A tryptophan on one of the target's strands marked the site studied here, where it lay against the third heavy-chain loop of an antibody Fv. The target was a DUF3224 domain-containing protein from the Terrabacteria group, possibly a single domain of it. All structures and binding effects were computed, not measured, and may be mistaken.

Target sequence: MTTTHATGTVASTSWEEAEYSEAEGHAKLTQAHVTNRYQGEIEGDGTLEYLMAYENDEHATFIGMERITGRLGGRSGSFVLQHHGTYHDGIVTGAWSVVSGSGRGELLQLSGAGGYRWEGRADGTMPFTLDYSLDEPA

Starting Fv: VH: EVQLVQSGAEVKKPGESLRISCKGSGYIFTDYVISWVRQMPGKGLEWMGRIQPSSSKINYSPSFQGHVTLSADKSISTAYLQWSSLKASDTAIYYCARSAVRGPGVLESWGQGTLVTVSS VL: DIQMTQSPSSLSASVGDRVTITCRASQSIGRKLNWYQQKPGKAPKLLIYAATNLQSGVPSRFSGRLSGTDFTLTISSLQPEDFATYYCQQFRRTPWTFGQGTKVEIK

This is the structural model for those sequences.
Amino acid sequence: MTTTHATGTVASTSWEEAEYSEAEGHAKLTQAHVTNRYQGEIEGDGTLEYLMAYENDEHATFIGMERITGRLGGRSGSFVLQHHGTYHDGIVTGAWSVVSGSGRGELLQLSGAGGYRWEGRADGTMPFTLDYSLDEPA
Amino acid sequence: EVQLVQSGAEVKKPGESLRISCKGSGYIFTDYVISWVRQMPGKGLEWMGRIQPSSSKINYSPSFQGHVTLSADKSISTAYLQWSSLKASDTAIYYCARSAVRGPGVLESWGQGTLVTVSS
Amino acid sequence: DIQMTQSPSSLSASVGDRVTITCRASQSIGRKLNWYQQKPGKAPKLLIYAATNLQSGVPSRFSGRLSGTDFTLTISSLQPEDFATYYCQQFRRTPWTFGQGTKVEIK
Repeated sequence: MTTTHATGTVASTSWEEAEYSEAEGHAKLTQAHVTNRYQGEIEGDGTLEYLMAYENDEHATFIGMERITGRLGGRSGSFVLQHHGTYHDGIVTGAWSVVSGSGRGELLQLSGAGGYRWEGRADGTMPFTLDYSLDEPA
Repeated sequence: EVQLVQSGAEVKKPGESLRISCKGSGYIFTDYVISWVRQMPGKGLEWMGRIQPSSSKINYSPSFQGHVTLSADKSISTAYLQWSSLKASDTAIYYCARSAVRGPGVLESWGQGTLVTVSS
Repeated sequence: DIQMTQSPSSLSASVGDRVTITCRASQSIGRKLNWYQQKPGKAPKLLIYAATNLQSGVPSRFSGRLSGTDFTLTISSLQPEDFATYYCQQFRRTPWTFGQGTKVEIK
């Protein structure tokens, strides 16, 4: 099994967030419809749905599902990433893994995990990692 | 390099219409948000509103709601600020500024400004 | 709306001086504050974003700090090119609002 380390940047290209649950004195829950553009060893576009739980305006926990269409390491196709992470005082820390069986095109056997960290850069870009494998079934 | 190039200075009379422009280059225009900021003579900065060109979603400052219209033409990477009926109090310099979708309140790149003079 | 109150309105200082400009928010904004520099006849330029982060290409003599709703911009050793007006701006809630500005004049 060979694991390849992919890096690059991602920036959101749209963000539409709506509250679906709030009670006075309780955490706010939202759903965000997000699109992303990937550059680097992932090159393409992502469509992402987040669920966010805000402890307050400065602290949140999130989960999400993102379909990415484009290229990974020069191979064309699509795949789904499952996200989870936190927003804390302007810093986003996320982890992601490839959803089993989600690869298409040249990425059929794709598996992997990685993450990202955003420190509030003004240009909106966020570095990421993905350690992935394209092993065929035994 | 990121550039926002605004249309030239305007001299107008009260009641006239006007549309000024902000053309983005050196980046993918539809990936970012454009804000407009007013600076009246000798005064500070006032955020007027923003437009997300990819979706045409607009948010206005309440102070400018109904007074101005924001729009964008994605095919030529251009955002617009428009008045249907100018007032003398609209005399100011108007800036466009770019922000990331994740941080739309951080105005990281600015146009050179457009002076609009409205007088009888 | 969230009001941003800057002080002082103006100051005069010599090259090499340490200069501090303060900005107070009328309510909690967390770290959601930016600082801009505007030189005469020019567009504003982003200096500091999210209270403490130095924008790319901005000299390290500029720094930002916060305590509660009080925010400071410090120029550790004033240079001739720092003659300008400085604005804070909150981005916690729309409408985003600026402080009234602080004019820095070189003696």

Binder residues are labelled HC (heavy chain) or LC (light chain), and unlabelled residues belong to the target. Numbering is sequential along each chain and follows no antibody scheme.

In the starting model, HC V101 in CDR-H3 lay along the strand from S12 to W15, and HC R102 reached S12, W15, W118 and M126. HC V106, HC E108 and LC Y49 gathered around the loop carrying A122. Salt bridges joined HC D31 to R37, HC K57 to E16 and LC R92 to D57. Each step was compared with the parent sequence, meaning the best design up to that point.

In step 1, with HC A100->Y in place, the binder was predicted to underperform the parent sequence by a large margin. The CDR-H3 alanine had only grazed A122, D123 and G124, and the tyrosine variant could not be placed reliably on the target. The gap beside this loop may have been too narrow for an aromatic ring. The mutation was discarded.

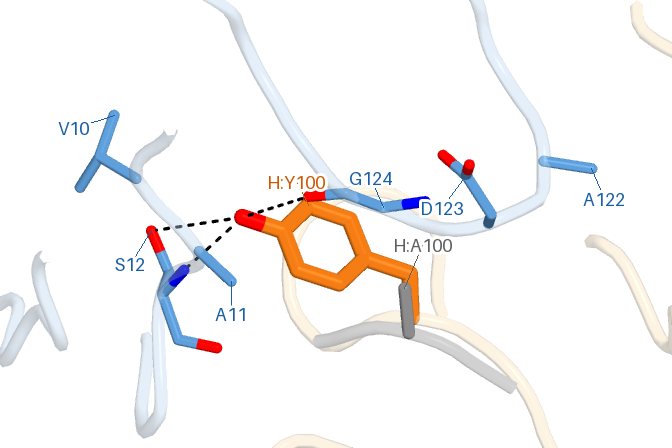
HC A100->Y near target residues S12, A122, D123 and G124, with the old side chain in gray, the new one in orange and the target's residues in blue. Each close-up shows one of several predicted models, with close polar atoms joined by dashes; the text follows the consensus of the predictions, so the two can differ.

In step 2, HC V101->P and LC R31->Q, when placed in the parent sequence, shifted predicted binding very unfavorably. HC V101 had covered S12 through W15, whereas LC R31 in CDR-L1 had merely brushed D89. The variant yielded no dependable binding geometry. Proline restricts the backbone and could have distorted CDR-H3, although the loss of the light-chain charge was not tested separately. Neither mutation was kept.

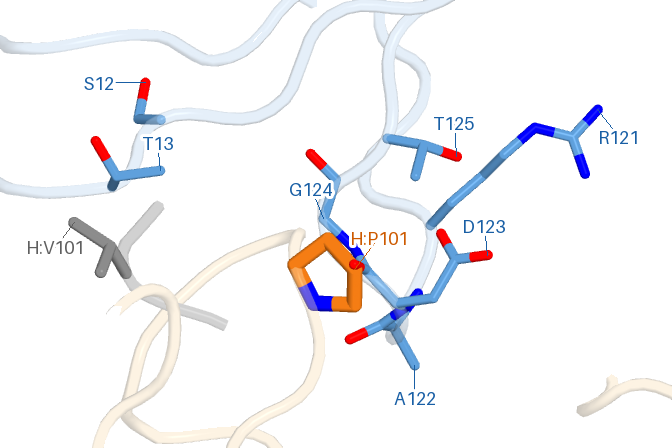
HC V101->P near target residues S12, T13 and R121 through T125, with the variant laid onto the earlier design's pose.

In step 3, HC S55->N was expected to leave the binder holding the target about as tightly as before. Serine and asparagine, both small and polar, made only marginal contact with E16 from this CDR-H2 position. Elsewhere, HC V106 lost its contact with A122 at no evident cost. The parent sequence stayed unchanged.

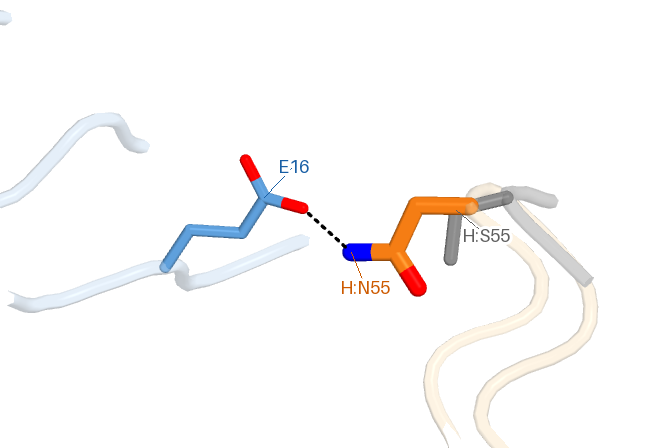
HC S55->N beside target residue E16.

In step 4, the HC G103->W variant was compared with the parent sequence, and its predicted binding was judged better. The CDR-H3 glycine had made no lasting contact, but the tryptophan rested against W118 and G120. Its broad ring probably covered surface that had been left open, and a target glycine, having no side chain, allows such a ring to approach closely. HC Y32 and LC Y49 also gained hydrogen bonds to the backbones of D123 and G120, respectively, while HC R102 lost its bond to S12. This variant became the parent sequence.

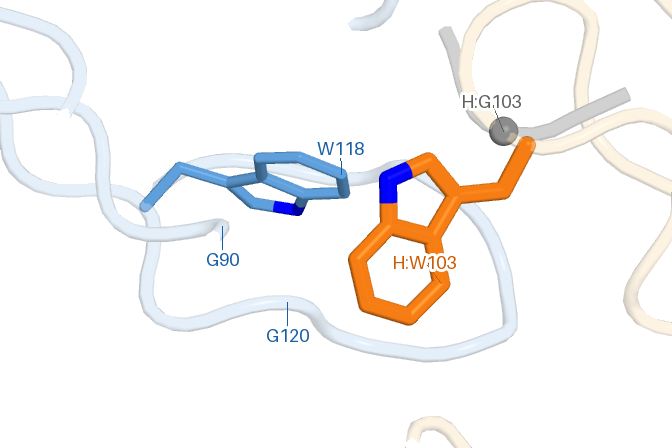
HC G103->W with target residues G90, W118 and G120.

In step 5, with HC Y32->W, LC Y49->W and LC N53->E in place, the modelled binder underperformed the parent sequence. Both tyrosines gave up their backbone hydrogen bonds. HC W32 in CDR-H1 simply leaned on D123, and LC W49 in the framework added W118 to its contacts with G120 through A122. LC E53 in CDR-L2 remained peripheral. HC A100 gained contact with D123, but HC W103 lost G120 and HC R102 lost S12. The larger rings may have crowded the loop, though the three effects could not be separated. All were dropped.

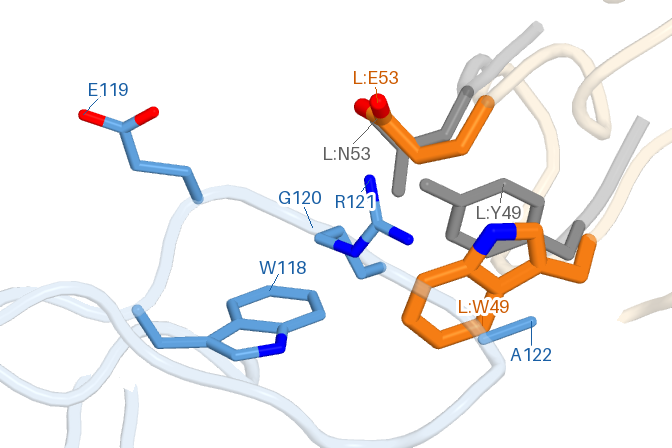
LC Y49->W and LC N53->E beside target residues W118 through A122.

In step 6, HC R102->G, introduced into the parent sequence, shifted computed binding unfavorably. The arginine had lain against S12, W15 and W118, and glycine replaced none of these contacts. The bond from HC Y32 to D123 also disappeared. Arginine offers a long aliphatic stem and a flat cationic tip, both suited to tryptophan rings, so their removal plausibly explained the decline. The arginine was retained.

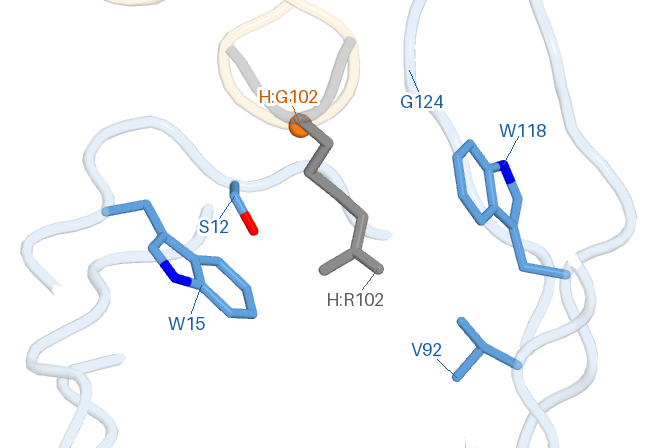
HC R102->G with target residues S12, W15, V92, W118 and G124.

In step 7, HC R98->I, HC V101->L and LC R92->P were expected to leave the binder holding the target far less tightly. In the parent sequence, HC R98 had skimmed D123, HC V101 had lain on T13 through W15, and LC R92 in CDR-L3 had paired with D57. No trustworthy complex emerged for the variant. A poorer fit to the strand, the loss of positive charge near two aspartates, or altered loop shapes could each have contributed. None of the mutations was carried forward.

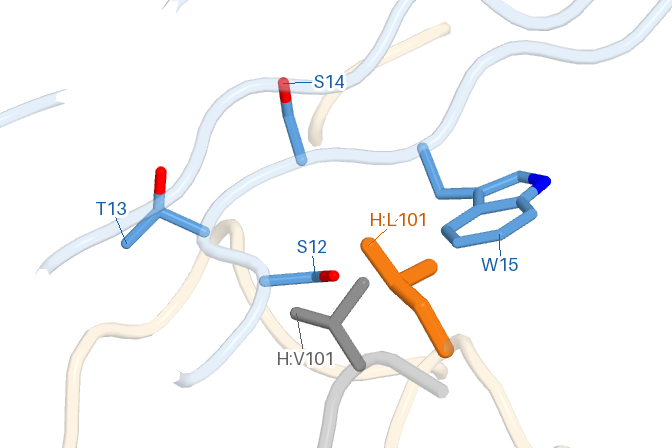
HC V101->L beside target residues S12 through W15.

In step 8, the HC S54->G variant was assessed against the parent sequence, and its modelled binding was judged better. The CDR-H2 serine had been in faint contact with T13, and the glycine made no steady contact. LC R31 gained contact with D89, while HC R102 lost contact with S12. These changes did not clearly explain the gain, although glycine may have allowed a more comfortable turn in the loop. The mutation was adopted.

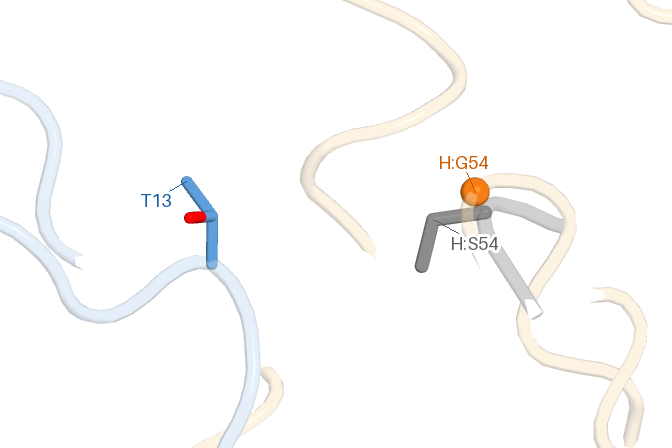
HC S54->G near target residue T13.

In step 9, with HC S55->N, HC E108->N and LC K32->F in place, the binder was predicted to outperform the parent sequence. HC N55 reached S14, where the serine had made no contact. HC N108 in CDR-H3 formed a hydrogen bond to the backbone of A122, which the glutamate had only rested against. LC F32 in CDR-L1 settled on G90, whereas the lysine had grazed E58. HC R102 regained S12, including the hydrogen bond, and reached M126 while leaving W15. The links from HC Y32 to D123 and from LC R31 to D89 were lost.

An amide can donate a hydrogen bond to backbone, as a charged glutamate cannot, and it may also have eased repulsion from D123. Since HC S55->N alone had been neutral in an earlier background, the other two mutations were the likelier contributors, but neither was isolated. All three were kept.

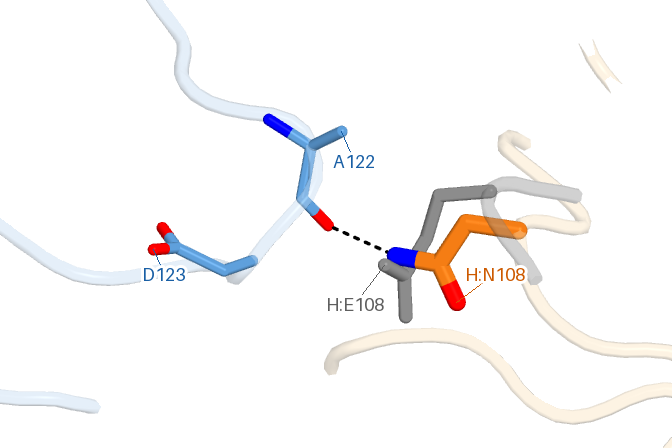
HC E108->N with target residues A122 and D123.

In step 10, HC V106->G, HC N108->G and LC Q55->A, when placed in the parent sequence, shifted predicted binding sharply for the worse. Each removed a contact with A122: the nonpolar contact of HC V106, the hydrogen bond of HC N108 and the light touch of LC Q55 in CDR-L2. HC R102 left S12 and W118 for W15, and new contacts from HC W103 to V92 and LC Y49 to G120 did not compensate. The mutations probably stripped support from around A122, and two added glycines may have loosened CDR-H3. They were set aside.

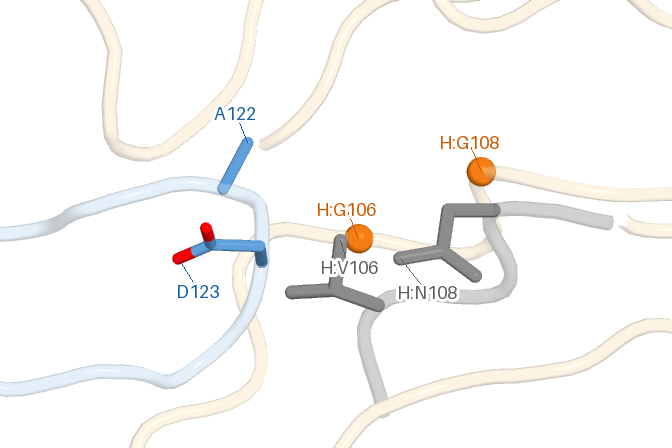
HC N108->G and HC V106->G beside target residues A122 and D123.

In step 11, HC Y32->L and LC F32->Y were expected to leave the binder holding the target less tightly. Neither residue at HC position 32 made steady contact at this stage. LC Y32 formed a hydrogen bond to Y87 in place of the phenylalanine's contact with G90, and HC R102 gained G124. The hydroxyl may have drawn the ring away from a better position, or the leucine may have supported the heavy-chain loops less well. The parent sequence was retained.

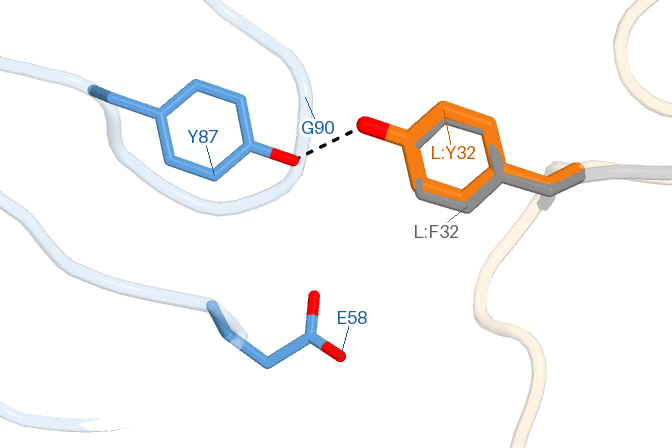
LC F32->Y with target residues E58, Y87 and G90.

In step 12, the variant carrying HC P53->I and LC N53->D was compared with the parent sequence, and its computed binding was judged better. HC position 53 in CDR-H2 stayed clear of the target, and LC D53 came only just within reach of G120. The neighboring HC Q52, however, gained contact with S14. Replacing the proline may have let CDR-H2 settle toward the strand, but the contacts gave little explanation and neither mutation could be credited alone. Both entered the parent sequence.

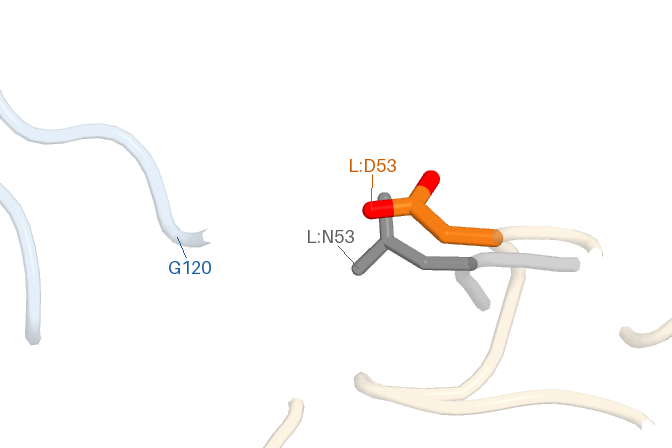
LC N53->D near target residue G120.

In step 13, with HC N55->S and HC R102->F in place, the binder was predicted to fall short of the parent sequence. HC S55 touched and hydrogen-bonded to E16, replacing the asparagine's contact with S14. HC F102 lay against W15, V92 and W118, but lacked the arginine's hydrogen bond to S12 and its reach to M126. Together with step 6, this suggested that the position needed length and a polar tip as well as bulk, although the serine could have shared in the loss. Neither mutation was adopted.

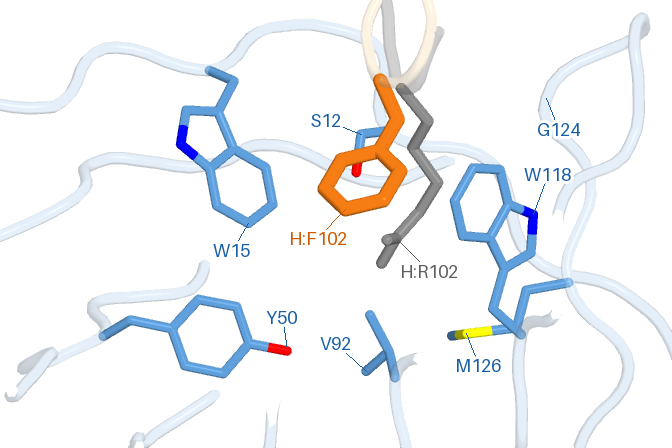
HC R102->F with target residues S12, W15, V92, W118 and M126.

In step 14, HC Q52->Y, HC N55->S and LC F32->Y, introduced into the parent sequence, shifted modelled binding unfavorably. HC Q52 had lain against S14 and W15 and bonded to the W15 backbone, whereas the tyrosine made no stable contact. HC S55 only brushed S14 and E16, and HC V101 lost W15. LC Y32 again exchanged G90 for a hydrogen bond to Y87. A weakened hold on the strand was a plausible cause, with the rigid ring unable to stand in for the flexible amide. All three mutations were dropped.

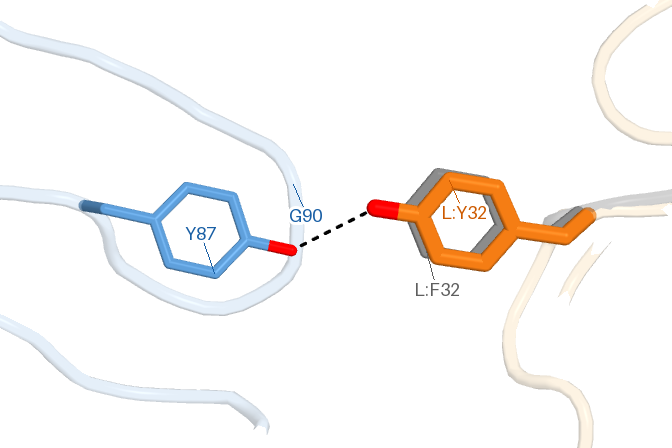
LC F32->Y beside target residues Y87 and G90.

In step 15, HC W103->F was expected to leave the binder holding the target less tightly. Phenylalanine touched W118, G120 and R121, just as tryptophan had, but HC R102 lost M126 and HC V106 lost A122. The smaller ring probably covered less surface and braced CDR-H3 less well. The tryptophan was retained.

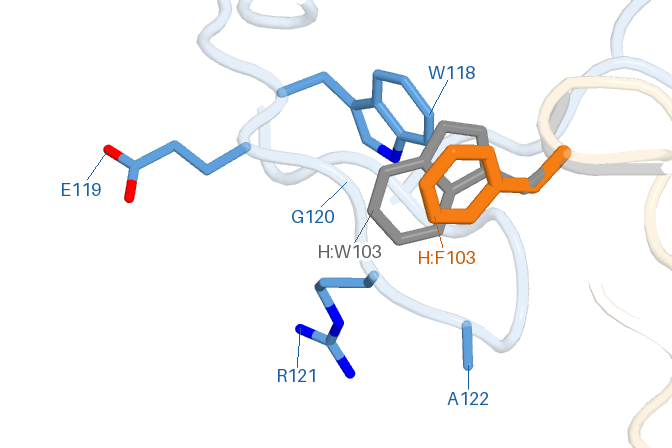
HC W103->F with target residues W118 through A122.

The best design overall came from step 12. It carried HC P53->I, HC S54->G, HC S55->N, HC G103->W, HC E108->N, LC K32->F and LC N53->D. Its interface was modelled with confidence, and it was predicted to bind far better than the starting Fv.

Final Fv: VH: EVQLVQSGAEVKKPGESLRISCKGSGYIFTDYVISWVRQMPGKGLEWMGRIQIGNSKINYSPSFQGHVTLSADKSISTAYLQWSSLKASDTAIYYCARSAVRWPGVLNSWGQGTLVTVSS VL: DIQMTQSPSSLSASVGDRVTITCRASQSIGRFLNWYQQKPGKAPKLLIYAATDLQSGVPSRFSGRLSGTDFTLTISSLQPEDFATYYCQQFRRTPWTFGQGTKVEIK

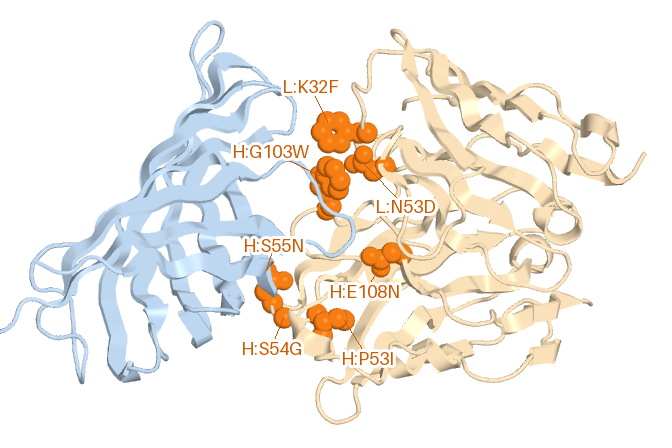
The whole final complex, with the target in pale blue, the binder in pale orange and the side chains that differ from the start as orange spheres.

Overall, the predictions favored a CDR-H3 that bridged the S12 to W15 strand and the W118 to A122 segment. Single mutations gave the clearest support to a long side chain at HC R102, where arginine reached S12, W118 and M126, and a large aromatic at HC W103, against W118, G120 and R121. They also favored a small residue at HC A100 and glycine at HC G54. Evidence from combined mutations, which was less direct, supported compact HC V101 on the strand, amides at HC Q52 and HC N55 near S14 and W15, and a nonpolar ring at LC F32 over G90. Around A122, it supported nonpolar HC V106, aromatic LC Y49 and a backbone-bonding amide at HC N108. At the rim, the final model paired HC D31 with R37, LC R92 with E58 and LC R93 with D57, although these salt bridges were never tested alone.

The predictions disfavored tyrosine at HC position 100, the loss of arginine at HC position 102 and a smaller ring at HC position 103. They also went against combinations that replaced HC V101, removed the side chains around A122, or put tyrosine at LC position 32 despite its hydrogen bond to Y87.